# Reading a nanobody interface with an HMA domain protein

The target is an HMA domain-containing protein from an unclassified Sulfurovum, and the sequence here may be just one domain of it.

Target sequence: MIQKTVNKTAQGVDIHFTGSVDKTKIFTMVENCSHGKCDCMKEDTKRKIKEMHVEDLGDGEIKIVLTGDIEKQEINEAIQRSKVL

Starting nanobody: QVQLQESGGGLVQAGGSLRLSCAASGNVLNILVEGWYRQAPGKERELVASIGFSGGTDYADSVKGRFTISRDNAKNTVYLQMNSLKPEDTAVYYCAAATRFLMGTPPDAEEQYQYWGQGTQVTVSS

Structure prediction before any mutation:
């Protein structure tokens, strides 16, 4: 079972995944998003994201780190729309 | 944090082949994309090929069908197979890697890549 937690950070938002997380799916989603193929986020949200990276924390924990003037709720809504996450 | 070491450059006649290697070390688990750039004398550095974590590849138009990028994850090594080489392929070839994407910047822009090797010379004689 995968748990997803969205946190507001000083630089933006992160998404913390725990459980049996498929690293390939997370990295593929991030890669697609960098090429403008992010279907889960509204355009206003996408324009506010400056930078995106992934941290493999080990033991089935992965974090997507988003930098920008974005809020927890808009990212939570994007996750609920995601077909990949 | 990530260190890149190129090898495989050299002198080759037009029509020949070379394979470049880029060995990555350090904090390699967070690499999102790796690529090869080249810089010919008097020209700006340009993207030749890139390979993402998912295995997706992209190529400059000038090398499509002649060059192939691939990755061996067990060795943390990316390769550039260069076939049907032309004198205009003469350049210093650089391996590059990124551990994050800049969202307002084109994915093939040099700014995407934080880590760079020292470069390897490829010279194609006519």
């Amino acid at each position: 079972m995968i748990q997803k937690t969205v946190n507001k950070t000083a630089q933006g938002v992160d998404i913390h995944f725990t459980g049996s997380v498929d690293k390939t799916k997370i990295f593929t989603m991030v890669e697609n998003c960098s090429h403008g193929k992010c279907d889960c986020m509204k355009e206003d949200t996408k324009r506010k994201i400056k930078e995106m990276h992934v941290e493999d924390l080990g033991d089935g924990e992965i974090k997507i780190v988003l930098t920008g003037d974005i809020e927890k709720q808009e990212i939570n809504e994007a996750i609920q729309r995601s077909k990949v996450l | 944090q990530v260190q890149l070491q190129e090898s495989g450059g050299g002198l080759v006649q037009a029509g020949g082949s070379l394979r470049l290697s880029c060995a990555a070390s350090g904090n390699v688990l967070n690499i999102l994309v790796e690529g090869w750039y080249r810089q010919a004398p008097g020209k700006e550095r340009e993207l030749v090929a890139s390979i993402g974590f998912s295995g997706g590849t992209d190529y400059a138009d000038s090398v499509k069908g002649r060059f192939t990028i691939s990755r061996d994850n067990a060795k943390n090594t990316v390769y550039l197979q260069m076939n049907s080489l032309k004198p205009e392929d003469t350049a210093v070839y650089y391996c590059a890697a990124a551990t994050r994407f800049l969202m307002g910047t084109p994915p093939d822009a040099e700014e995407q890549y934080q880590y760079w090797g020292q470069g390897t010379q490829v010279t194609v004689s006519s």

The site spans a helical stretch of the target from Lys23 to His35, the loop residue Ile49, and a strand from Lys50 to Asp56. Numbering runs sequentially along each chain rather than by an antibody scheme, and residues belong to the nanobody unless assigned to the target.

Nothing here is measured in a lab: both the structures and the effect of each mutation come from computer prediction. Each step is built on, and compared with, the best design so far, called the current lead.

## S54K

Ser54 in CDR2 touches target Thr28 and hydrogen-bonds to target Glu31 through both backbone and side chain. What does a lysine do here?

Predicted binding is reduced. Lys54 keeps the Thr28 contact but loses both hydrogen bonds. Despite its complementary charge, it is probably too long to engage a glutamate so close by.

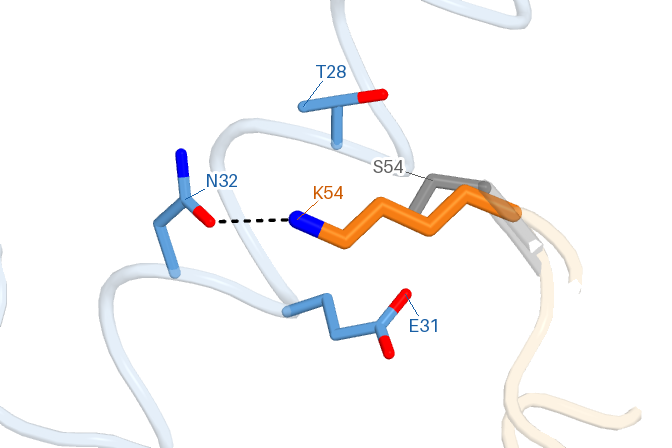
S54K beside target Thr28, Glu31 and Asn32, with the old side chain gray, the new one orange and target residues blue. Each close-up shows one of several predicted models, with close polar atoms joined by dashes; the text follows the consensus of the predictions, so the two can differ.

## F101L

Phe101 in CDR3 rests against target Val30, Glu31 and Ser34, and pairs its backbone with target Met52. How does leucine compare?

The mutant is a poorer predicted binder. Leu101 holds the backbone bond and reaches Val30 and Ser34, but not Glu31. It likely covers the helix less fully than the ring does.

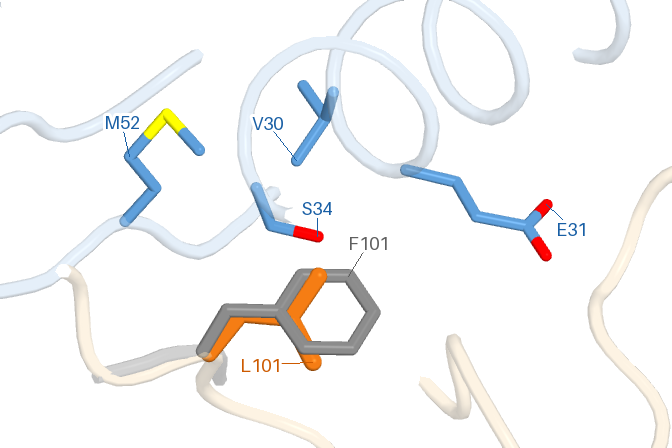
F101L with target Val30, Glu31, Ser34 and Met52.

## R100L

Arg100 in CDR3 lies along target Glu51 and His53, forming a salt bridge with the glutamate. What follows from swapping in leucine?

The complex is predicted to be destabilized. Leu100 touches both residues but cannot form the salt bridge, and Ser54 loses its hydrogen bonds to target Glu31. Either loss could contribute.

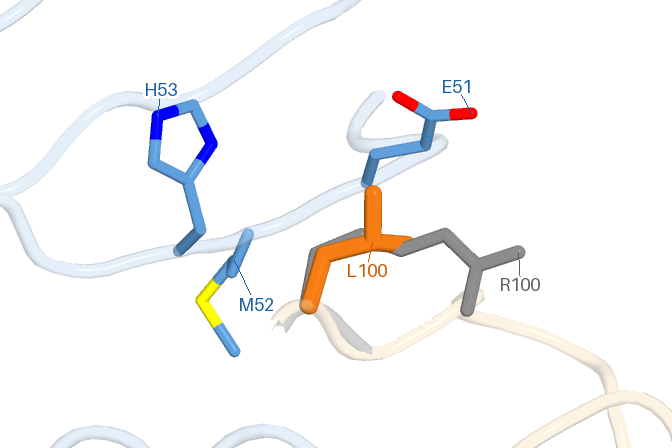
R100L with target Glu51, Met52 and His53.

## L32N and L102Y

Leu32 in CDR1 contacts target Phe27, and Leu102 in CDR3 contacts target Glu51. What happens when they become asparagine and tyrosine?

The double mutant is expected to be a weaker binder. Both new residues keep those partners and Val33 meets target Glu31, but Ser54 loses its bonds to that glutamate. A polar amide may suit Phe27 poorly, though the two mutations' effects cannot be separated.

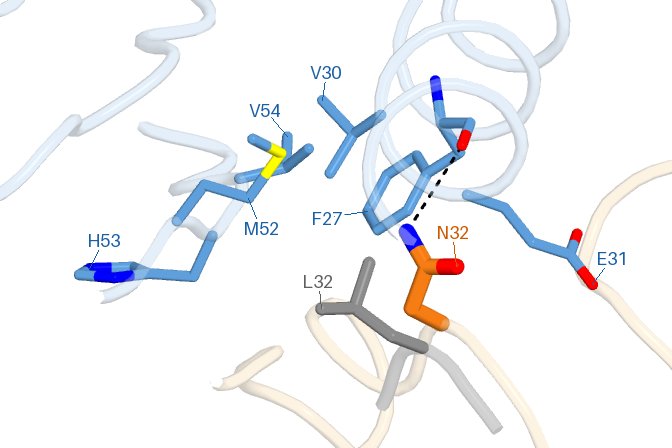
L32N with target Phe27, Val30 and Val54 among its neighbors.

## G56R

Gly56 in CDR2 has no steady contact with the target. What comes of adding an arginine side chain?

This design is predicted to bind more tightly, and it becomes the current lead. Arg56 leans on target His35, although it also brings a like charge near target Lys37. Replacing glycine may help by adding a contact or by steadying the loop.

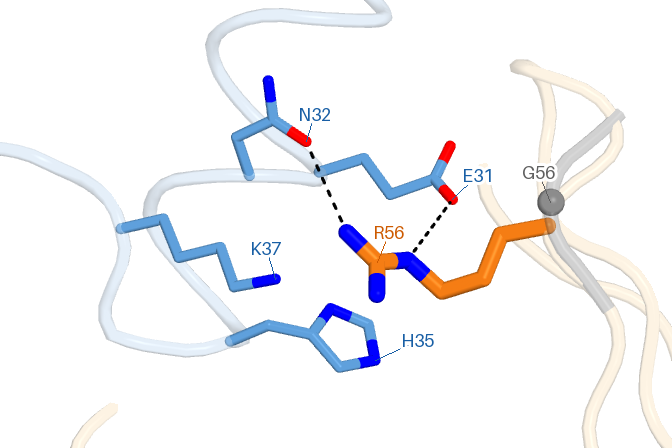
G56R with target Glu31, Asn32, His35 and Lys37.

## S54Q

Ser54 still touches target Thr28 and hydrogen-bonds to target Glu31. How does neutral glutamine fare in its place?

Predicted binding falls. Gln54 lies against Glu31 and keeps the backbone bond, but the side-chain bond and Thr28 contact disappear. Together with the lysine result, this suggests that serine's short hydroxyl side chain fits the spacing.

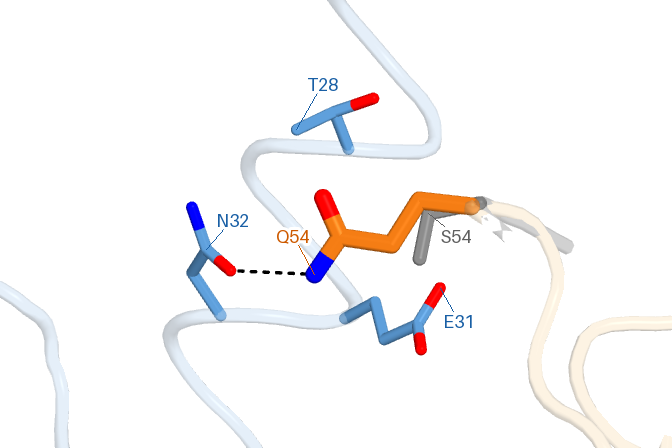
S54Q with target Thr28, Glu31 and Asn32.

## A98P

Ala98, at the base of CDR3, makes no lasting target contact. What is the effect of proline?

The mutant is expected to be a far weaker binder. Pro98 does not reach the target either, yet Phe53 loses target Lys23 and Ser54 loses target Thr28. Proline restricts the backbone and removes an amide hydrogen, so it may distort the support for the loops.

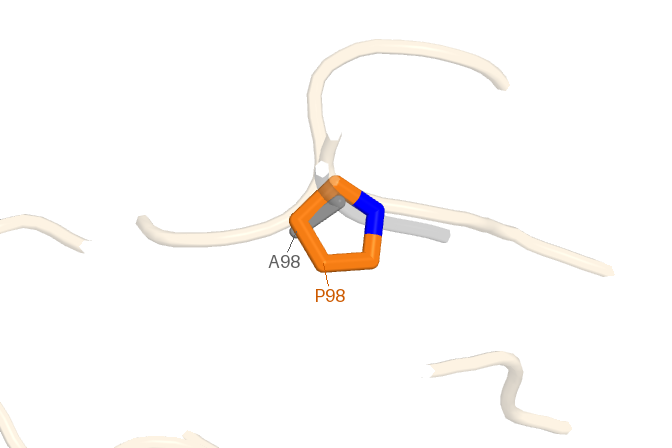
A98P, with no target residue close enough to be drawn.

## F53L

Phe53 in CDR2 contacts target Lys23, Thr24 and Phe27, while its backbone hydrogen-bonds to target Glu31. What changes with leucine?

The design is predicted to bind more weakly. Leu53 retains only Phe27. In CDR1, Leu29 and Asn30 lose their hydrogen bonds to the target, and Leu32 trades target Phe27 for Val54. A flat ring may suit this spot better than a branched chain.

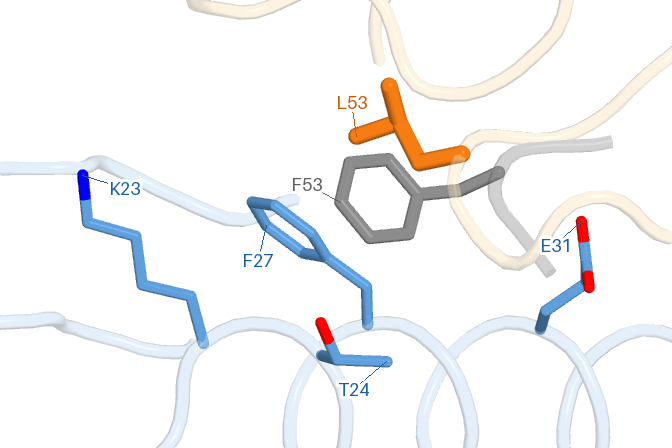
F53L with target Lys23, Thr24, Phe27 and Glu31.

## L102S

In the current lead, Leu102 only grazes target Lys50 and Glu51. What does shrinking it to serine do?

The result is a poorer predicted binder. Ser102 skims the same two residues, so the contacts do not explain the decline.

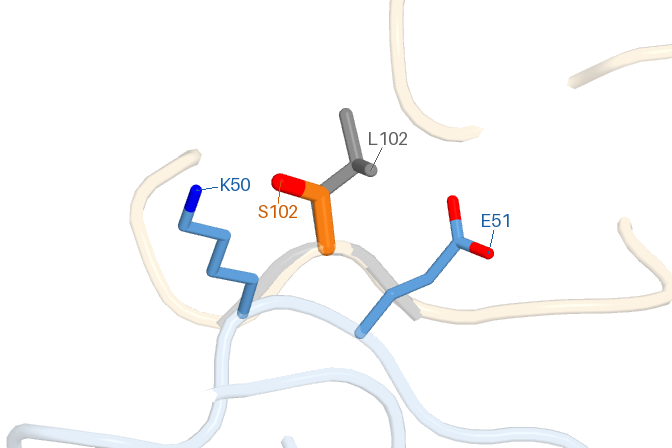
L102S with target Lys50 and Glu51.

## M103W

Met103 in CDR3 nestles among target Cys33, Ser34, Ile49, Lys50 and Met52, with a backbone-to-backbone bond to Lys50. How does tryptophan fit?

Predicted binding is greatly reduced. Trp103 keeps the backbone bond and the other contacts except Cys33 and Ser34, and it picks up target Cys38. The rigid double ring probably cannot settle between helix and strand as flexible methionine does.

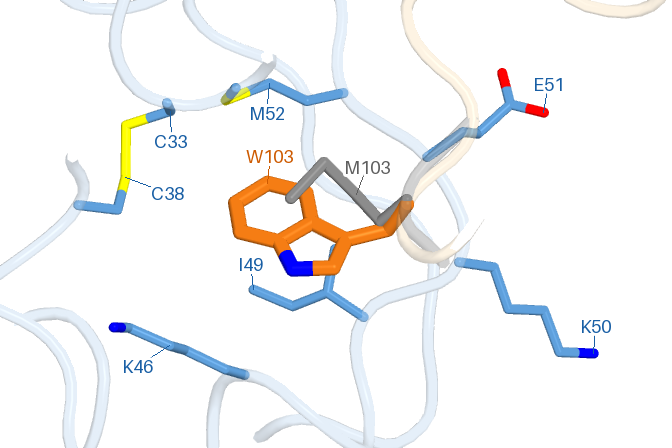
M103W with target residues including Cys33, Cys38, Ile49, Lys50 and Met52.

## I31D

Ile31 in CDR1 just brushes target Phe27. What happens with aspartate?

The mutation is predicted to destabilize the complex. Asp31 does contact Phe27, but Leu32 loses that ring and Phe53 loses target Lys23. A carboxylate is likely a poor neighbor for this nonpolar patch.

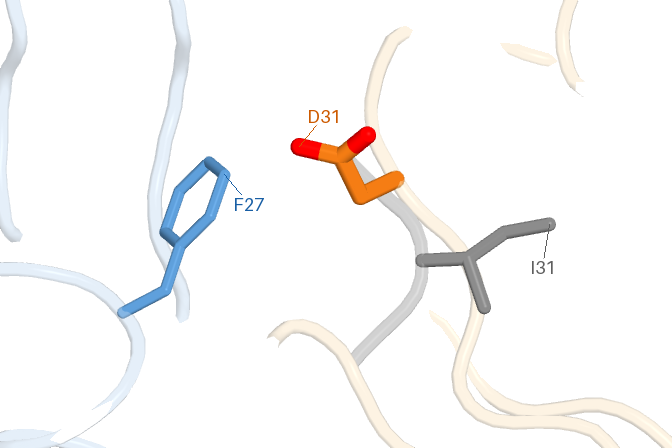
I31D with target Phe27.

## F53H

Phe53 still spans target Lys23, Thr24 and Phe27, with its backbone bonded to target Glu31. How does histidine compare?

Predicted binding is essentially unchanged, and the current lead stays. His53 keeps only Phe27, and Leu29 loses its bond to target Lys23. Leucine sheds the same direct contacts but fares worse, which suggests that an aromatic ring matters more than those contacts.

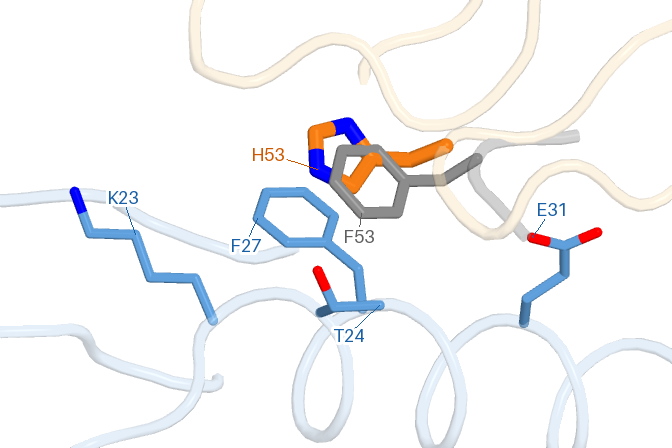
F53H with target Lys23, Thr24, Phe27 and Glu31.

## N30P and F53Y

Asn30 in CDR1 hydrogen-bonds to the backbone of target Asp56, and Phe53 retains its contacts along the target helix. What do proline and tyrosine do together?

The pair is predicted to stabilize the complex, and both enter the current lead. Pro30 and Tyr53 each contact just target Phe27, while Leu32 gains target Val54. Leu29 exchanges its bond to target Lys23 for contact with target His53. Nonpolar packing around Phe27 may outweigh the lost hydrogen bonds, but neither mutation can be credited alone.

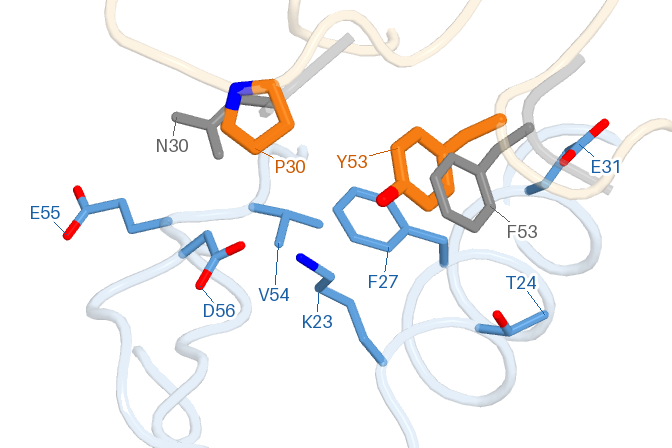
N30P and F53Y with target residues including Lys23, Phe27, Val54 and Asp56.

## R56N

Arg56 now touches target Glu31 and His35, still close to target Lys37. What difference does asparagine make?

The two are about equal as predicted binders, so arginine remains. Asn56 replaces those contacts with a hydrogen bond to Glu31. Neither a positive charge nor the His35 contact seems essential at this position.

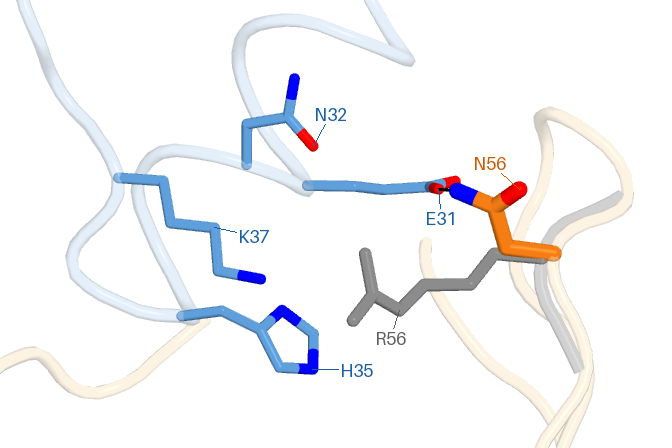
R56N with target Glu31, Asn32, His35 and Lys37.

## G52Y

Gly52 in CDR2 makes only glancing contact with target Glu31. What does a tyrosine bring about?

Predicted binding is improved, and G52Y joins the current lead. Tyr52 lies against Glu31 and target His35, hydrogen-bonding to the histidine. Tyr53 gains a backbone bond to Glu31, while Arg56 lets go of that residue. The ring plausibly fills space that glycine leaves empty.

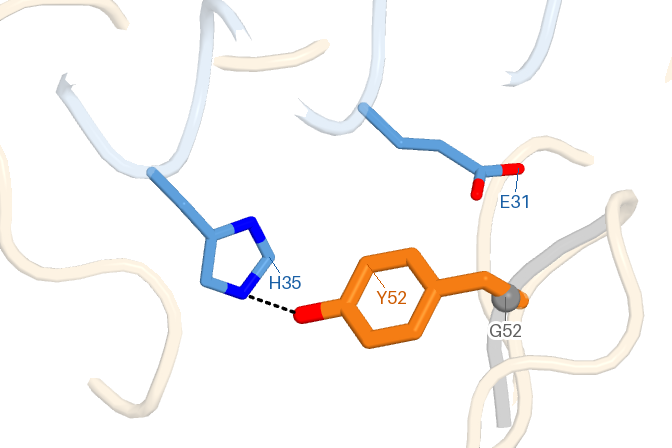
G52Y with target Glu31 and His35.

## F101Q

Phe101 continues to cover target Val30, Glu31 and Ser34, with its backbone paired to target Met52. How does a polar glutamine perform?

It is expected to make a weaker binder. Gln101 keeps the backbone pairing and hydrogen-bonds to Ser34, but loses Val30 and Glu31. As with leucine, the likely cost is the ring's broad coverage.

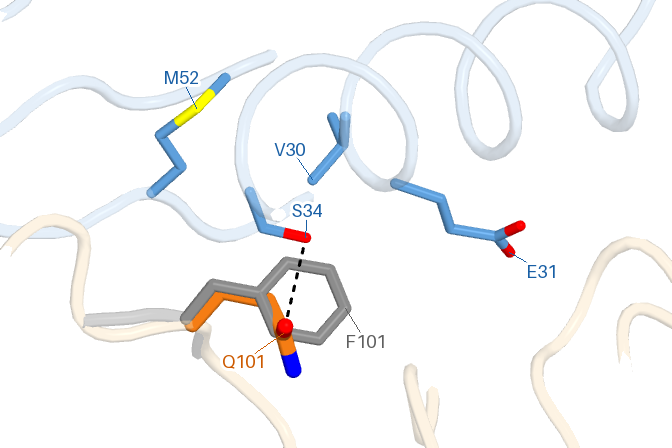
F101Q with target Val30, Glu31, Ser34 and Met52.

## L32W

Leu32 now sits against target Phe27 and Val54. What results from enlarging it to tryptophan?

This mutant is predicted to bind more weakly. Trp32 keeps Phe27 and trades Val54 for target Val30 and Ser34. Arg100 regains its salt bridge, but Phe101 loses target Glu31 and Met103 loses target Cys33. The bulky ring may crowd the surface that CDR3 uses.

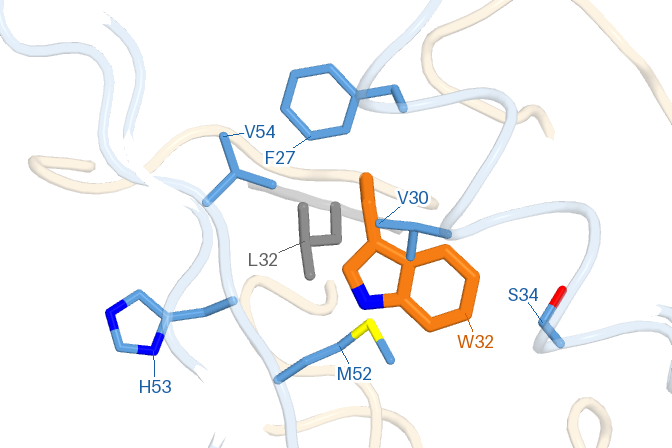
L32W with target residues including Phe27, Val30, Ser34 and Val54.

## Y52F and R100E

Tyr52 contacts target Glu31 and hydrogen-bonds to target His35, while Arg100 rests on target Glu51 without a salt bridge. What follows when they become phenylalanine and glutamate?

Predicted binding is reduced. Phe52 stays against both helix residues but lacks the hydrogen bond. Glu100 touches target His53 and puts a like charge near Glu51, and Met103 loses target Cys33 and Glu51. The missing hydroxyl, the repulsion or both could be responsible.

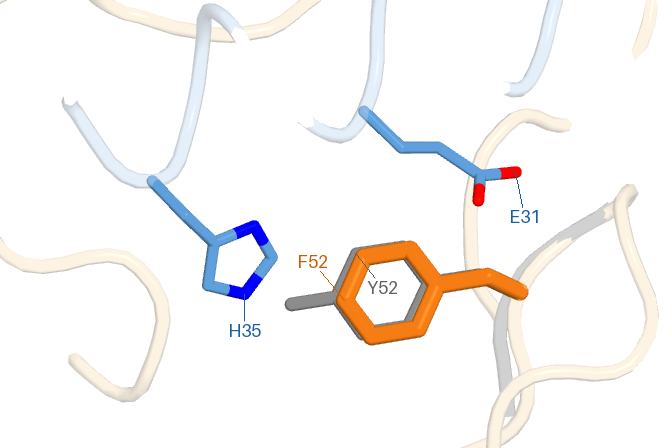
Y52F with target Glu31 and His35.

## The resulting design

The best design overall carries N30P, G52Y, F53Y and G56R. It is a far better predicted binder than the starting nanobody, and its interface is modelled with confidence.

Final nanobody: QVQLQESGGGLVQAGGSLRLSCAASGNVLPILVEGWYRQAPGKERELVASIYYSGRTDYADSVKGRFTISRDNAKNTVYLQMNSLKPEDTAVYYCAAATRFLMGTPPDAEEQYQYWGQGTQVTVSS

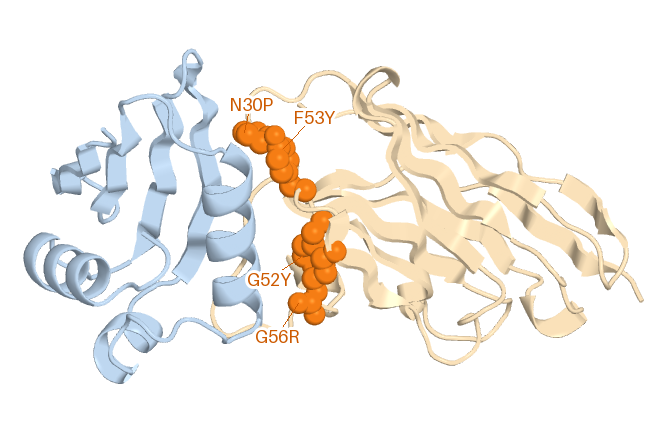
The final complex, with the target pale blue, the nanobody pale orange and side chains that differ from the start as orange spheres.

## What this target wants

In CDR3, the predictions favor aromatic Phe101 against the target helix and flexible Met103 between helix and strand, with their backbones bonded to target Met52 and Lys50. They also favor keeping Arg100 and Leu102 beside target Glu51.

Around target Phe27, they favor modest nonpolar side chains in CDR1 (Ile31 and Leu32) and an aromatic ring at 53, with Pro30 and Tyr53 supported only as a pair. Near target Glu31 and His35, they favor tyrosine at 52, a short hydrogen-bonding serine at 54, and arginine or asparagine at 56.

The predictions argue most strongly against proline at 98 and tryptophan at 103. They also disfavor a negative charge at 31, extra bulk at 32, longer side chains at 54, and giving up the ring at 53 or 101.